User: The target is adenine phosphoribosyltransferase from Kazachstania: MSIEANAIELKNALNKYPNFPKEGILFEDFLPIFTKPELFQKLIDCFKMHLQEKFGDKKIDFVVGLESRGFLFGPTLALALDAGFVPIRKIGKLPGECVKATYEKEYGVDEFEMQKNAIPKNANVVIVDDIIATGGSAEAAGNLIQQVGANILEFDFVMELDFLHGRDKLQAPTFTLLKDQTEALKN

The starting 65-residue minibinder is: QDDNEKVTLEEFRRLARRIFPDYDDEVIEELEKIFERNGEMTRKEVKQFLSYAFQALFFDELLNQ

Here is the predicted structure of the unmutated complex.
């Protein structure tokens, strides 16, 4: 089972709605991956295999998922890695004392938070989300992890808009499963 | 016509307003800032960016009910 072969299959499984909501737009629906257990398993296996190969014997203590599409696969990846899962949410949605970070998104500015005591100092974490574009949300997530004194091993994404160069501002290396979507999908 | 042709700011605005017709000018202005900051974007890249921005907004509204 190769990561590249699974990436092609996963890309082909997205539902694509041309001209939705308007002419010239291709809306890609991420949810079909989760309705088919074999595809969902392949998604998780790809990230697990990559992380185990790259980090070997280093313990991954937590998977940190960004609201909201990181919540769809982050917990499952955490279990596959024998790690905990910690959500990052938009401000005002988590109880207790939180650390906070502001981020620029594609259509404005928003603020993320994480519970201050969820991740102990020096823990090793992997931050996950579905796609990286400008990198603002991922950078804010990285800021939250650094505020609690934990270590970011990597940011993992399903997709990337590489022409926006979002990965350049991130505090740790980036892995994107469907890297260079046009070129990665070429046979 | 060509997906590799560069998009002008004026053309970007028209596309963004079509996709986000019911949103405040602040949303359009933030999209424009990203477009301008990125230098030159092709039609393919603009379509990918605007599709992603719409999907992110659509998903956020769906999950925040």
């Amino acid at each position: 089972m190769s990561i590249e072969a699974n990436a092609i299959e996963l890309k082909n499984a997205l539902n694509k709605y041309p001209n939705f909501p308007k002419e010239g737009i291709l809306f890609e629906d991420f949810l079909p991956i989760f309705t088919k257990p074999e595809l969902f398993q392949k998604l998780i296996d790809c990230f697990k295999m990559h992380l185990q190969e790259k980090f070997g014997d280093k313990k991954i203590d937590f998977v940190v998922g960004l609201e909201s599409r990181g919540f769809l696969f982050g917990p499952t990846l955490a279990l596959a890695l024998d790690a905990g899962f910690v959500p990052i949410r938009k401000i005002g949605k988590l109880p207790g004392e939180c650390v906070k970070a502001t981020y620029e998104k594609e259509y404005g500015v928003d603020e993320f938070e994480m519970q201050k005591n969820a991740i102990p100092k020096n823990a090793n974490v992997v931050i996950v989300d579905d796609i990286i574009a400008t990198g603002g949300s991922a950078e804010a997530a990285g800021n939250l992890i650094q505020q609690v004194g934990a270590n970011i091993l990597e940011f993992d994404f399903v997709m990337e808009l590489d022409f926006l160069h979002g990965r350049d501002k991130l505090q740790a290396p980036t892995f994107t499963l469907l890297k260079d979507q046009t070129e990665a999908l070429k046979n | 016509q060509d997906d590799n042709e560069k998009v002008t700011l004026e053309e970007f605005r028209r596309l963004a307003r079509r996709i986000f017709p019911d949103y405040d000018d602040e949303v359009i202005e933030e999209l424009e800032k990203i477009f301008e900051r990125n230098g030159e974007m092709t039609r393919k890249e603009v379509k990918q960016f605007l599709s992603y921005a719409f999907q992110a907004l659509f998903f956020d509204e769906l999950l925040n009910q």

Where does it sit?

Expert: Binder helix 3 runs across the target's F20–F27 stretch, R69 and a hydrophobic patch around L161, F163 and L164. Helix 2 lies against target E104–G108, and helix 1 reaches target K22–I25. All structures and binding effects here are computed, not measured. Each design is compared with the template, the best so far.

User: Binder D3, in a loop, and F58, in helix 3, have no steady contacts; F54 packs against target F20, P21 and F27. Could D3L/F54Y/F58W give a tighter hold?

Expert: Yes, a tighter hold is predicted, and this becomes the template. Y54 keeps the same partners, L3 grazes target A184, and W58 makes no steady contact, which leaves the gain largely unexplained.

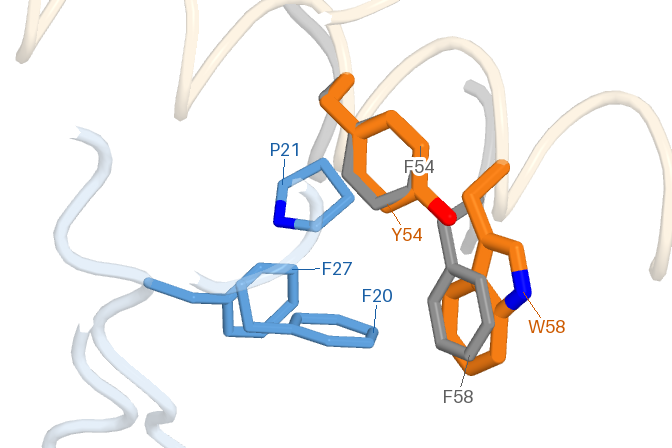
F54Y/F58W near target F20, P21 and F27, with old side chains gray, new ones orange and target residues blue. In every panel, a dashed line is a polar contact in that particular model; some don't hold up in repeat predictions, and the text doesn't count them.

User: In helix 3, K44 has no steady contact and E45 rests on target F163. Is K44L/E45D predicted to be the better binder?

Expert: No, predicted far worse, with no reliable pose. The shorter aspartate may not reach F163, though either change could be responsible.

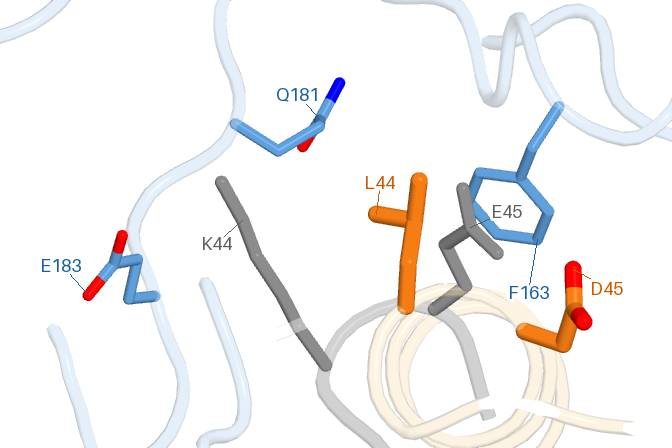
K44L/E45D laid onto the template's pose, near target F163, Q181 and E183.

User: Helix 2's E30 lies against target Y107 and G108, near the like-charged E104. Binder E45 and F49 cover target F163, and F49 also meets L164. Does E30K/E45G/F49A weaken the interaction?

Expert: Yes, the predicted interaction weakens greatly, and the pose becomes uncertain. Glycine and alanine probably leave the hydrophobic patch uncovered.

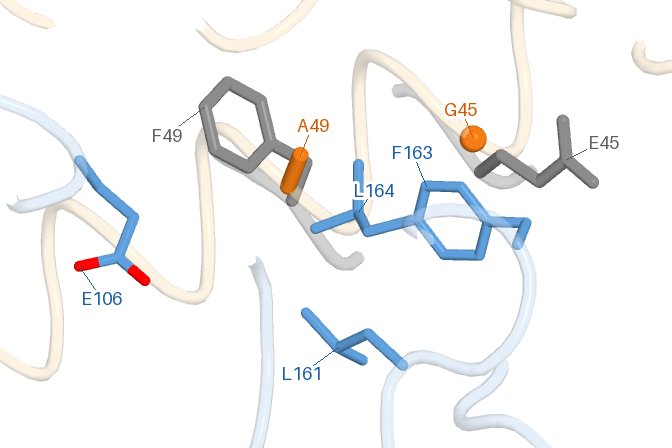
E45G/F49A near target E106, L161, F163 and L164.

User: Helix 1's I19 touches target K22 and I25, loop residue D24 has no steady partner, and helix 3's F59 leans on target R69. What's the verdict on I19L/D24P/F59E?

Expert: Favorable: stronger predicted binding, and a new template. E59 forms a salt bridge with R69, plausibly suiting it better than a ring does. L19 packs against target G24 and I25 and makes a backbone hydrogen bond to K22, while P24 stays uninvolved. Binder Q55 also gains a bond to target E28's backbone.

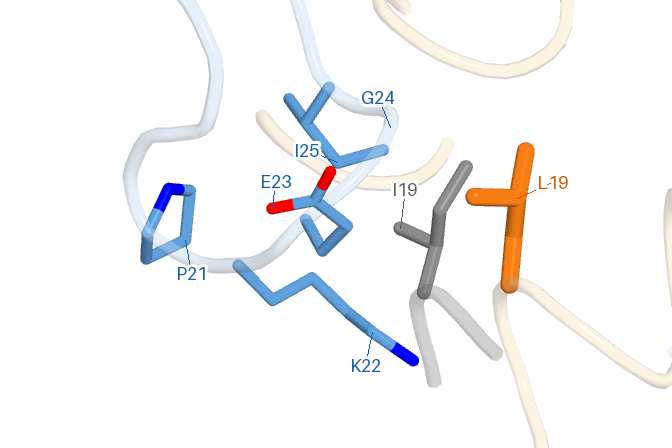
I19L beside target P21 through I25.

User: Binder R37 forms a salt bridge with target E104, K44 grazes target T182 and A184, and S51 hydrogen-bonds to target L26's backbone. Is R37H/K44Y/S51M beneficial, detrimental or neutral?

Expert: Detrimental, as modelled. H37 loses the bridge, Y44 only skims the surface, and M51 packs against target I25, L26 and F27 without the hydrogen bond. The lost polar pairings may outweigh the added packing.

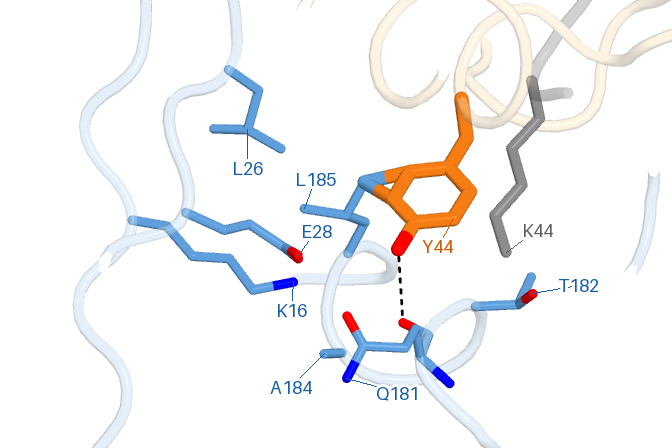
K44Y near target K16, L26, E28 and L185.

User: In helix 3, A53 packs against target E106 and A56 brushes it. Could A53G/A56G tighten the hold?

Expert: No, a looser hold is expected. G53 loses contact, G56 merely grazes target R69, and binder Y52 loses its contacts with E106. Glycines may also destabilize the helix.

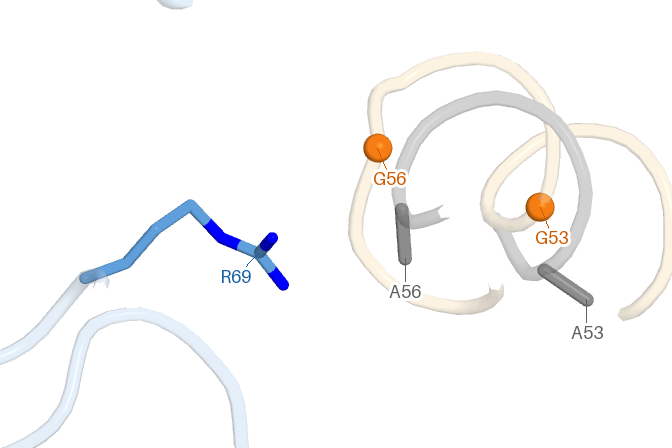
A53G/A56G near target R69, with the old binder laid onto the new pose.

User: Binder K44 skims target T182 and A184, A53 meets target E106, and Q55 touches target F27 and bonds to E28's backbone. Is K44R/A53S/Q55N predicted to bind better?

Expert: No, predicted comparable, so the template stays. R44 brushes target L185, while S53 and N55 keep the packing. The E28 bond disappears, suggesting it is dispensable.

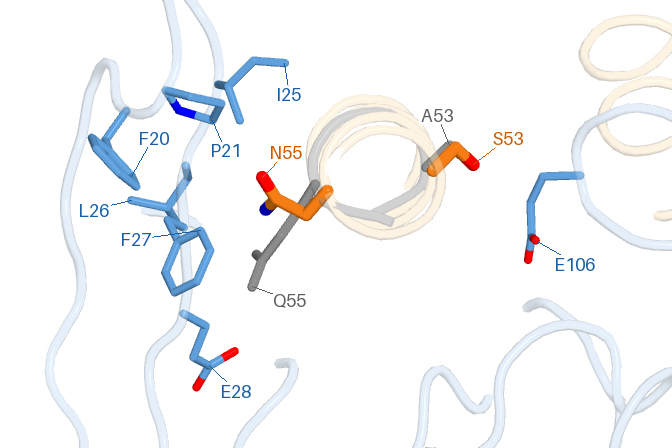
A53S/Q55N near target F27, E28 and E106.

User: Does K44D/F49A weaken the interaction? Binder K44 grazes target T182 and A184, and F49 covers target F163 and L164.

Expert: Yes, the computed interaction is far weaker, with no dependable pose. Both designs with F49A fail this way, implicating the lost ring, although aspartate near target E183 could also hurt.

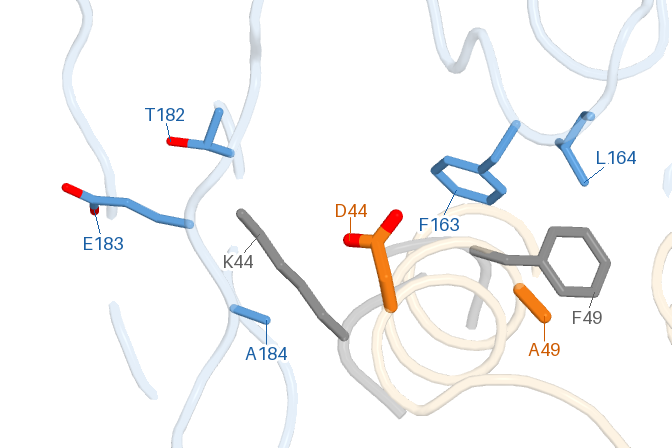
K44D/F49A laid onto the template's pose, near target F163, L164 and T182–A184.

User: In helix 2, E26 has no steady contact and N38 touches target L164; helix 3's S51 bonds to target L26's backbone. What's the verdict on E26I/N38M/S51R?

Expert: Unfavorable: weaker predicted binding. I26 reaches target Y107, M38 keeps L164, and R51 bonds to target G24's backbone instead. Binder R18 and K47 lose hydrogen bonds, so bulk at 51 may displace the surrounding loops.

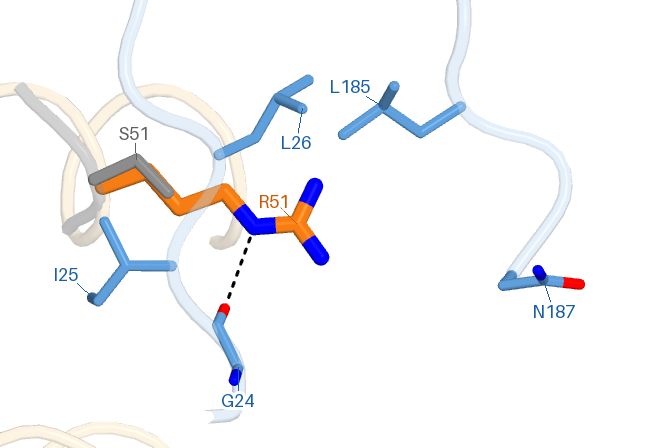
S51R near target G24, I25, L26, L185 and N187.

User: Binder Y52 bonds to target E106 and packs against it, I131, A133 and L161. Binder E59 and D60 pair with target R69 and K90. Which label fits Y52F/E59I/D60Q?

Expert: Detrimental, by prediction. F52 keeps the packing without the hydrogen bond, I59 rests on R69, and Q60 hydrogen-bonds to K90. Losing the salt bridges is a likely cost.

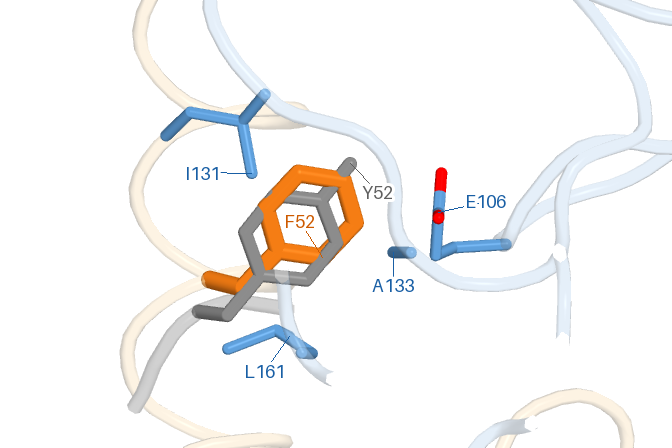
Y52F among target E106, I131, A133 and L161.

User: Binder S51 and Q55 bond to the target backbone at L26 and E28, and W58 now covers target F20, P21 and F27. Could S51L/Q55L/W58M tighten the hold?

Expert: No, the modelled hold loosens. Both leucines pack against F27 but cannot make those side-chain hydrogen bonds, and M58 loses contact. This stretch seems to need more than hydrophobic bulk.

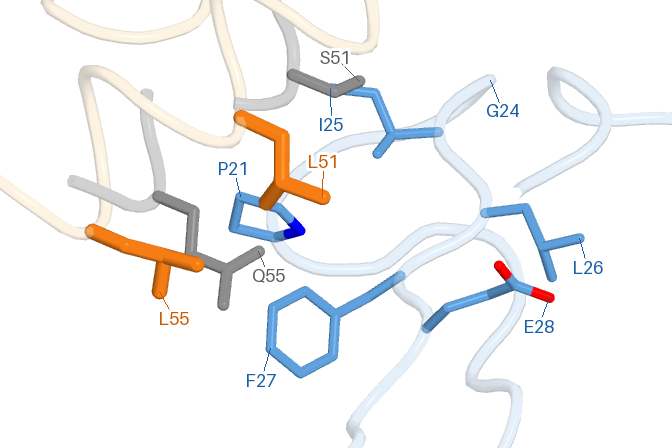
S51L/Q55L near target P21 and G24–E28.

User: Binder L19 packs against target G24 and I25, L31 grazes target E106, and F49 covers target F163 and L164. Is L19H/L31I/F49Y predicted to bind better?

Expert: No, predicted worse. H19 keeps its backbone bond to target K22 but loses the packing, I31 meets F163, and Y49 trades L164 for target L185. Either lost contact could matter.

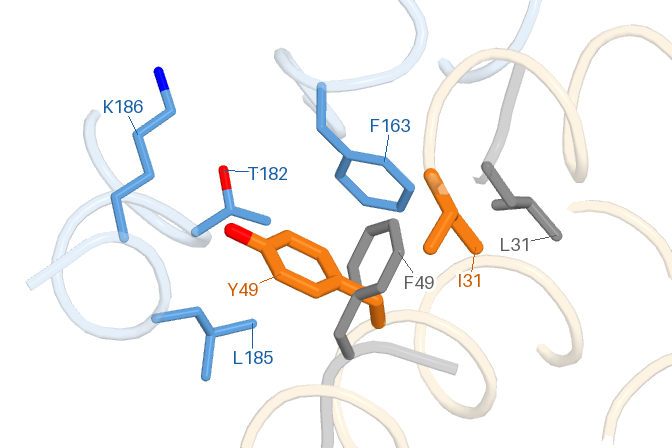
L31I/F49Y near target F163, T182, L185 and K186, with the old binder laid onto the new pose.

User: Binder loop residue P21 brushes target K22, E45 rests on target F163, and Q55 contacts target F27 and E28. Does P21Y/E45V/Q55H weaken the interaction?

Expert: Yes, it is predicted to. Y21 and V45 keep their partners, while H55 turns toward target F20 and bonds to its backbone. Binder R37 loses its salt bridge, perhaps reflecting a shifted pose.

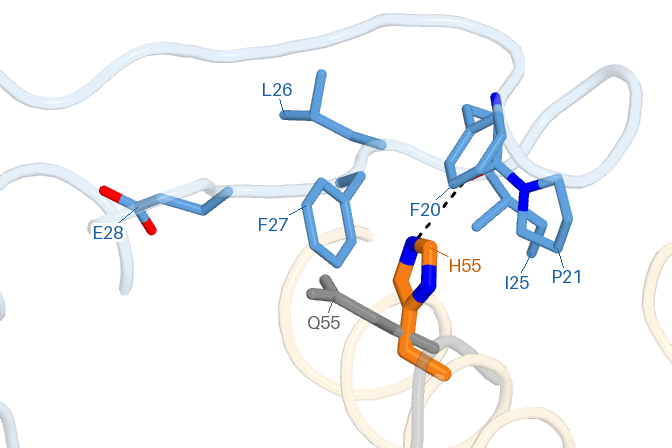
Q55H near target F20, P21 and I25–E28.

User: Binder E30 sits near the like-charged target E104, and A56 grazes target E106. What's the verdict on E30D/A56R?

Expert: Favorable: stronger computed binding, making this the template. D30 packs against target Y107 and bonds to G108's backbone, and its shorter reach may ease repulsion from E104. R56 packs against target R69 despite their shared charge, so its contribution is unclear.

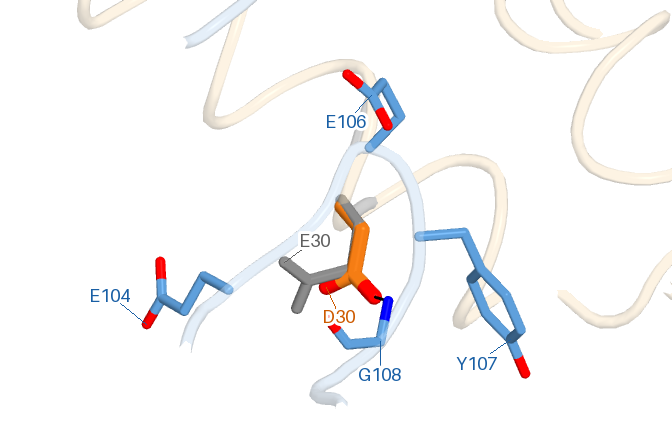
E30D near target E104, E106, Y107 and G108.

User: Binder L19 contacts target K22, G24 and I25, E45 touches target F163, and Y52 packs among target E106, I131, A133 and L161. Which label fits L19N/E45W/Y52F?

Expert: Detrimental, as predicted. W45 and F52 keep their partners, but N19 retains only I25. As with histidine, a polar residue at 19 may fit this loop less well than leucine.

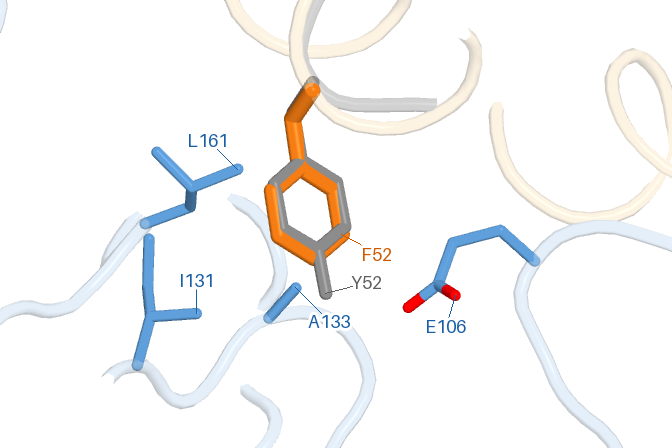
Y52F beside target E106, I131, A133 and L161.

User: Binder N38 touches target L164 and now bonds to F163's backbone. Y52 fills its pocket by target I131, and Q55 contacts target F27 and E28. Could N38F/Y52R/Q55R tighten the hold?

Expert: No, a far looser hold is predicted. F38 packs against target L164 and H165 but loses the bond. R52 pairs with target E106 yet gives up A133, and R55 approaches the positive target R69. Charge in a largely nonpolar pocket and repulsion probably outweigh the new salt bridge.

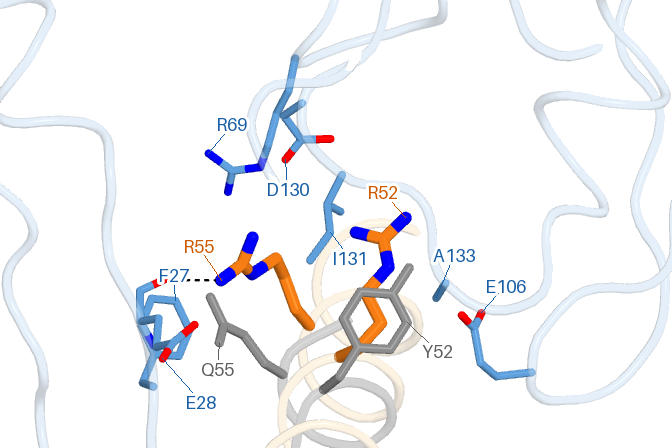
Y52R/Q55R near target F27, E28, R69, E106, I131 and A133.

User: Binder N38 contacts target F163 and L164. Q48 touches target F163, T182 and E183, bonding to E183's backbone, and L63 has no steady partner. Is N38V/Q48I/L63D predicted to bind better?

Expert: Yes, predicted better, and it becomes the template. V38 keeps L164, I48 extends its packing to target L161 and A184, and D63 stays free. Better hydrophobic coverage seems to outweigh the lost hydrogen bonds.

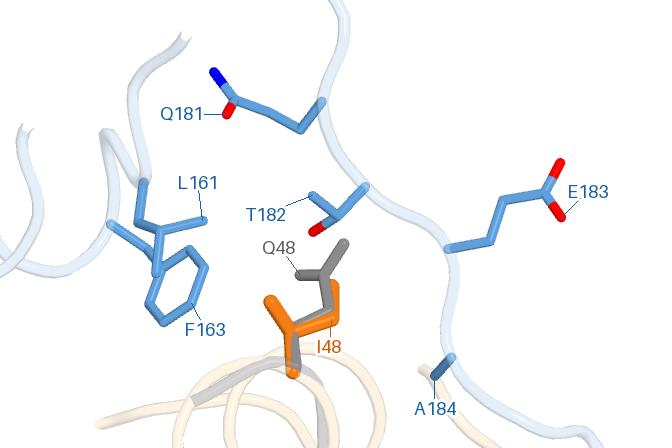
Q48I among target L161, F163 and Q181–A184.

User: Which design is best overall?

Expert: That one, predicted to bind far better than the start, with a confidently modelled interface. It carries D3L/I19L/D24P/E30D/N38V/Q48I/F54Y/A56R/F58W/F59E/L63D.

Its sequence is: QDLNEKVTLEEFRRLARRLFPDYPDEVIEDLEKIFERVGEMTRKEVKIFLSYAYQRLWEDELDNQ

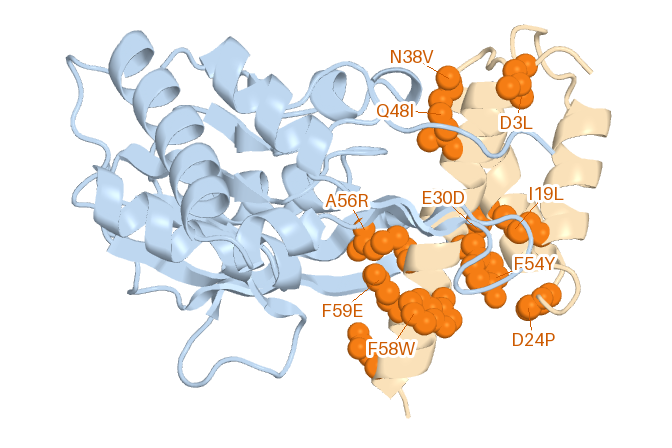
The final complex, with the target pale blue, the binder pale orange and changed side chains as orange spheres.

User: What does this target want from a binder?

Expert: Changes come in groups, so individual credit is inferred. The predictions favor nonpolar binder residues V38, I48 and F49 over the target's L161/F163/L164 patch, and tyrosine at 52 against target I131 and A133. Along the target's F20–F27 stretch, they favor leucine at 19, aromatics at 54 and 58, a small hydrogen-bonding serine at 51 and an amide at 55. Binder E59, D60 and R37 supply opposite charges for target R69, K90 and E104, while D30 bonds to target G108.

They disfavor shrinking binder positions 45 or 49, glycines in helix 3, bulk at 51, polar residues at 19, arginines at 52 and 55 together, and giving up the salt bridges.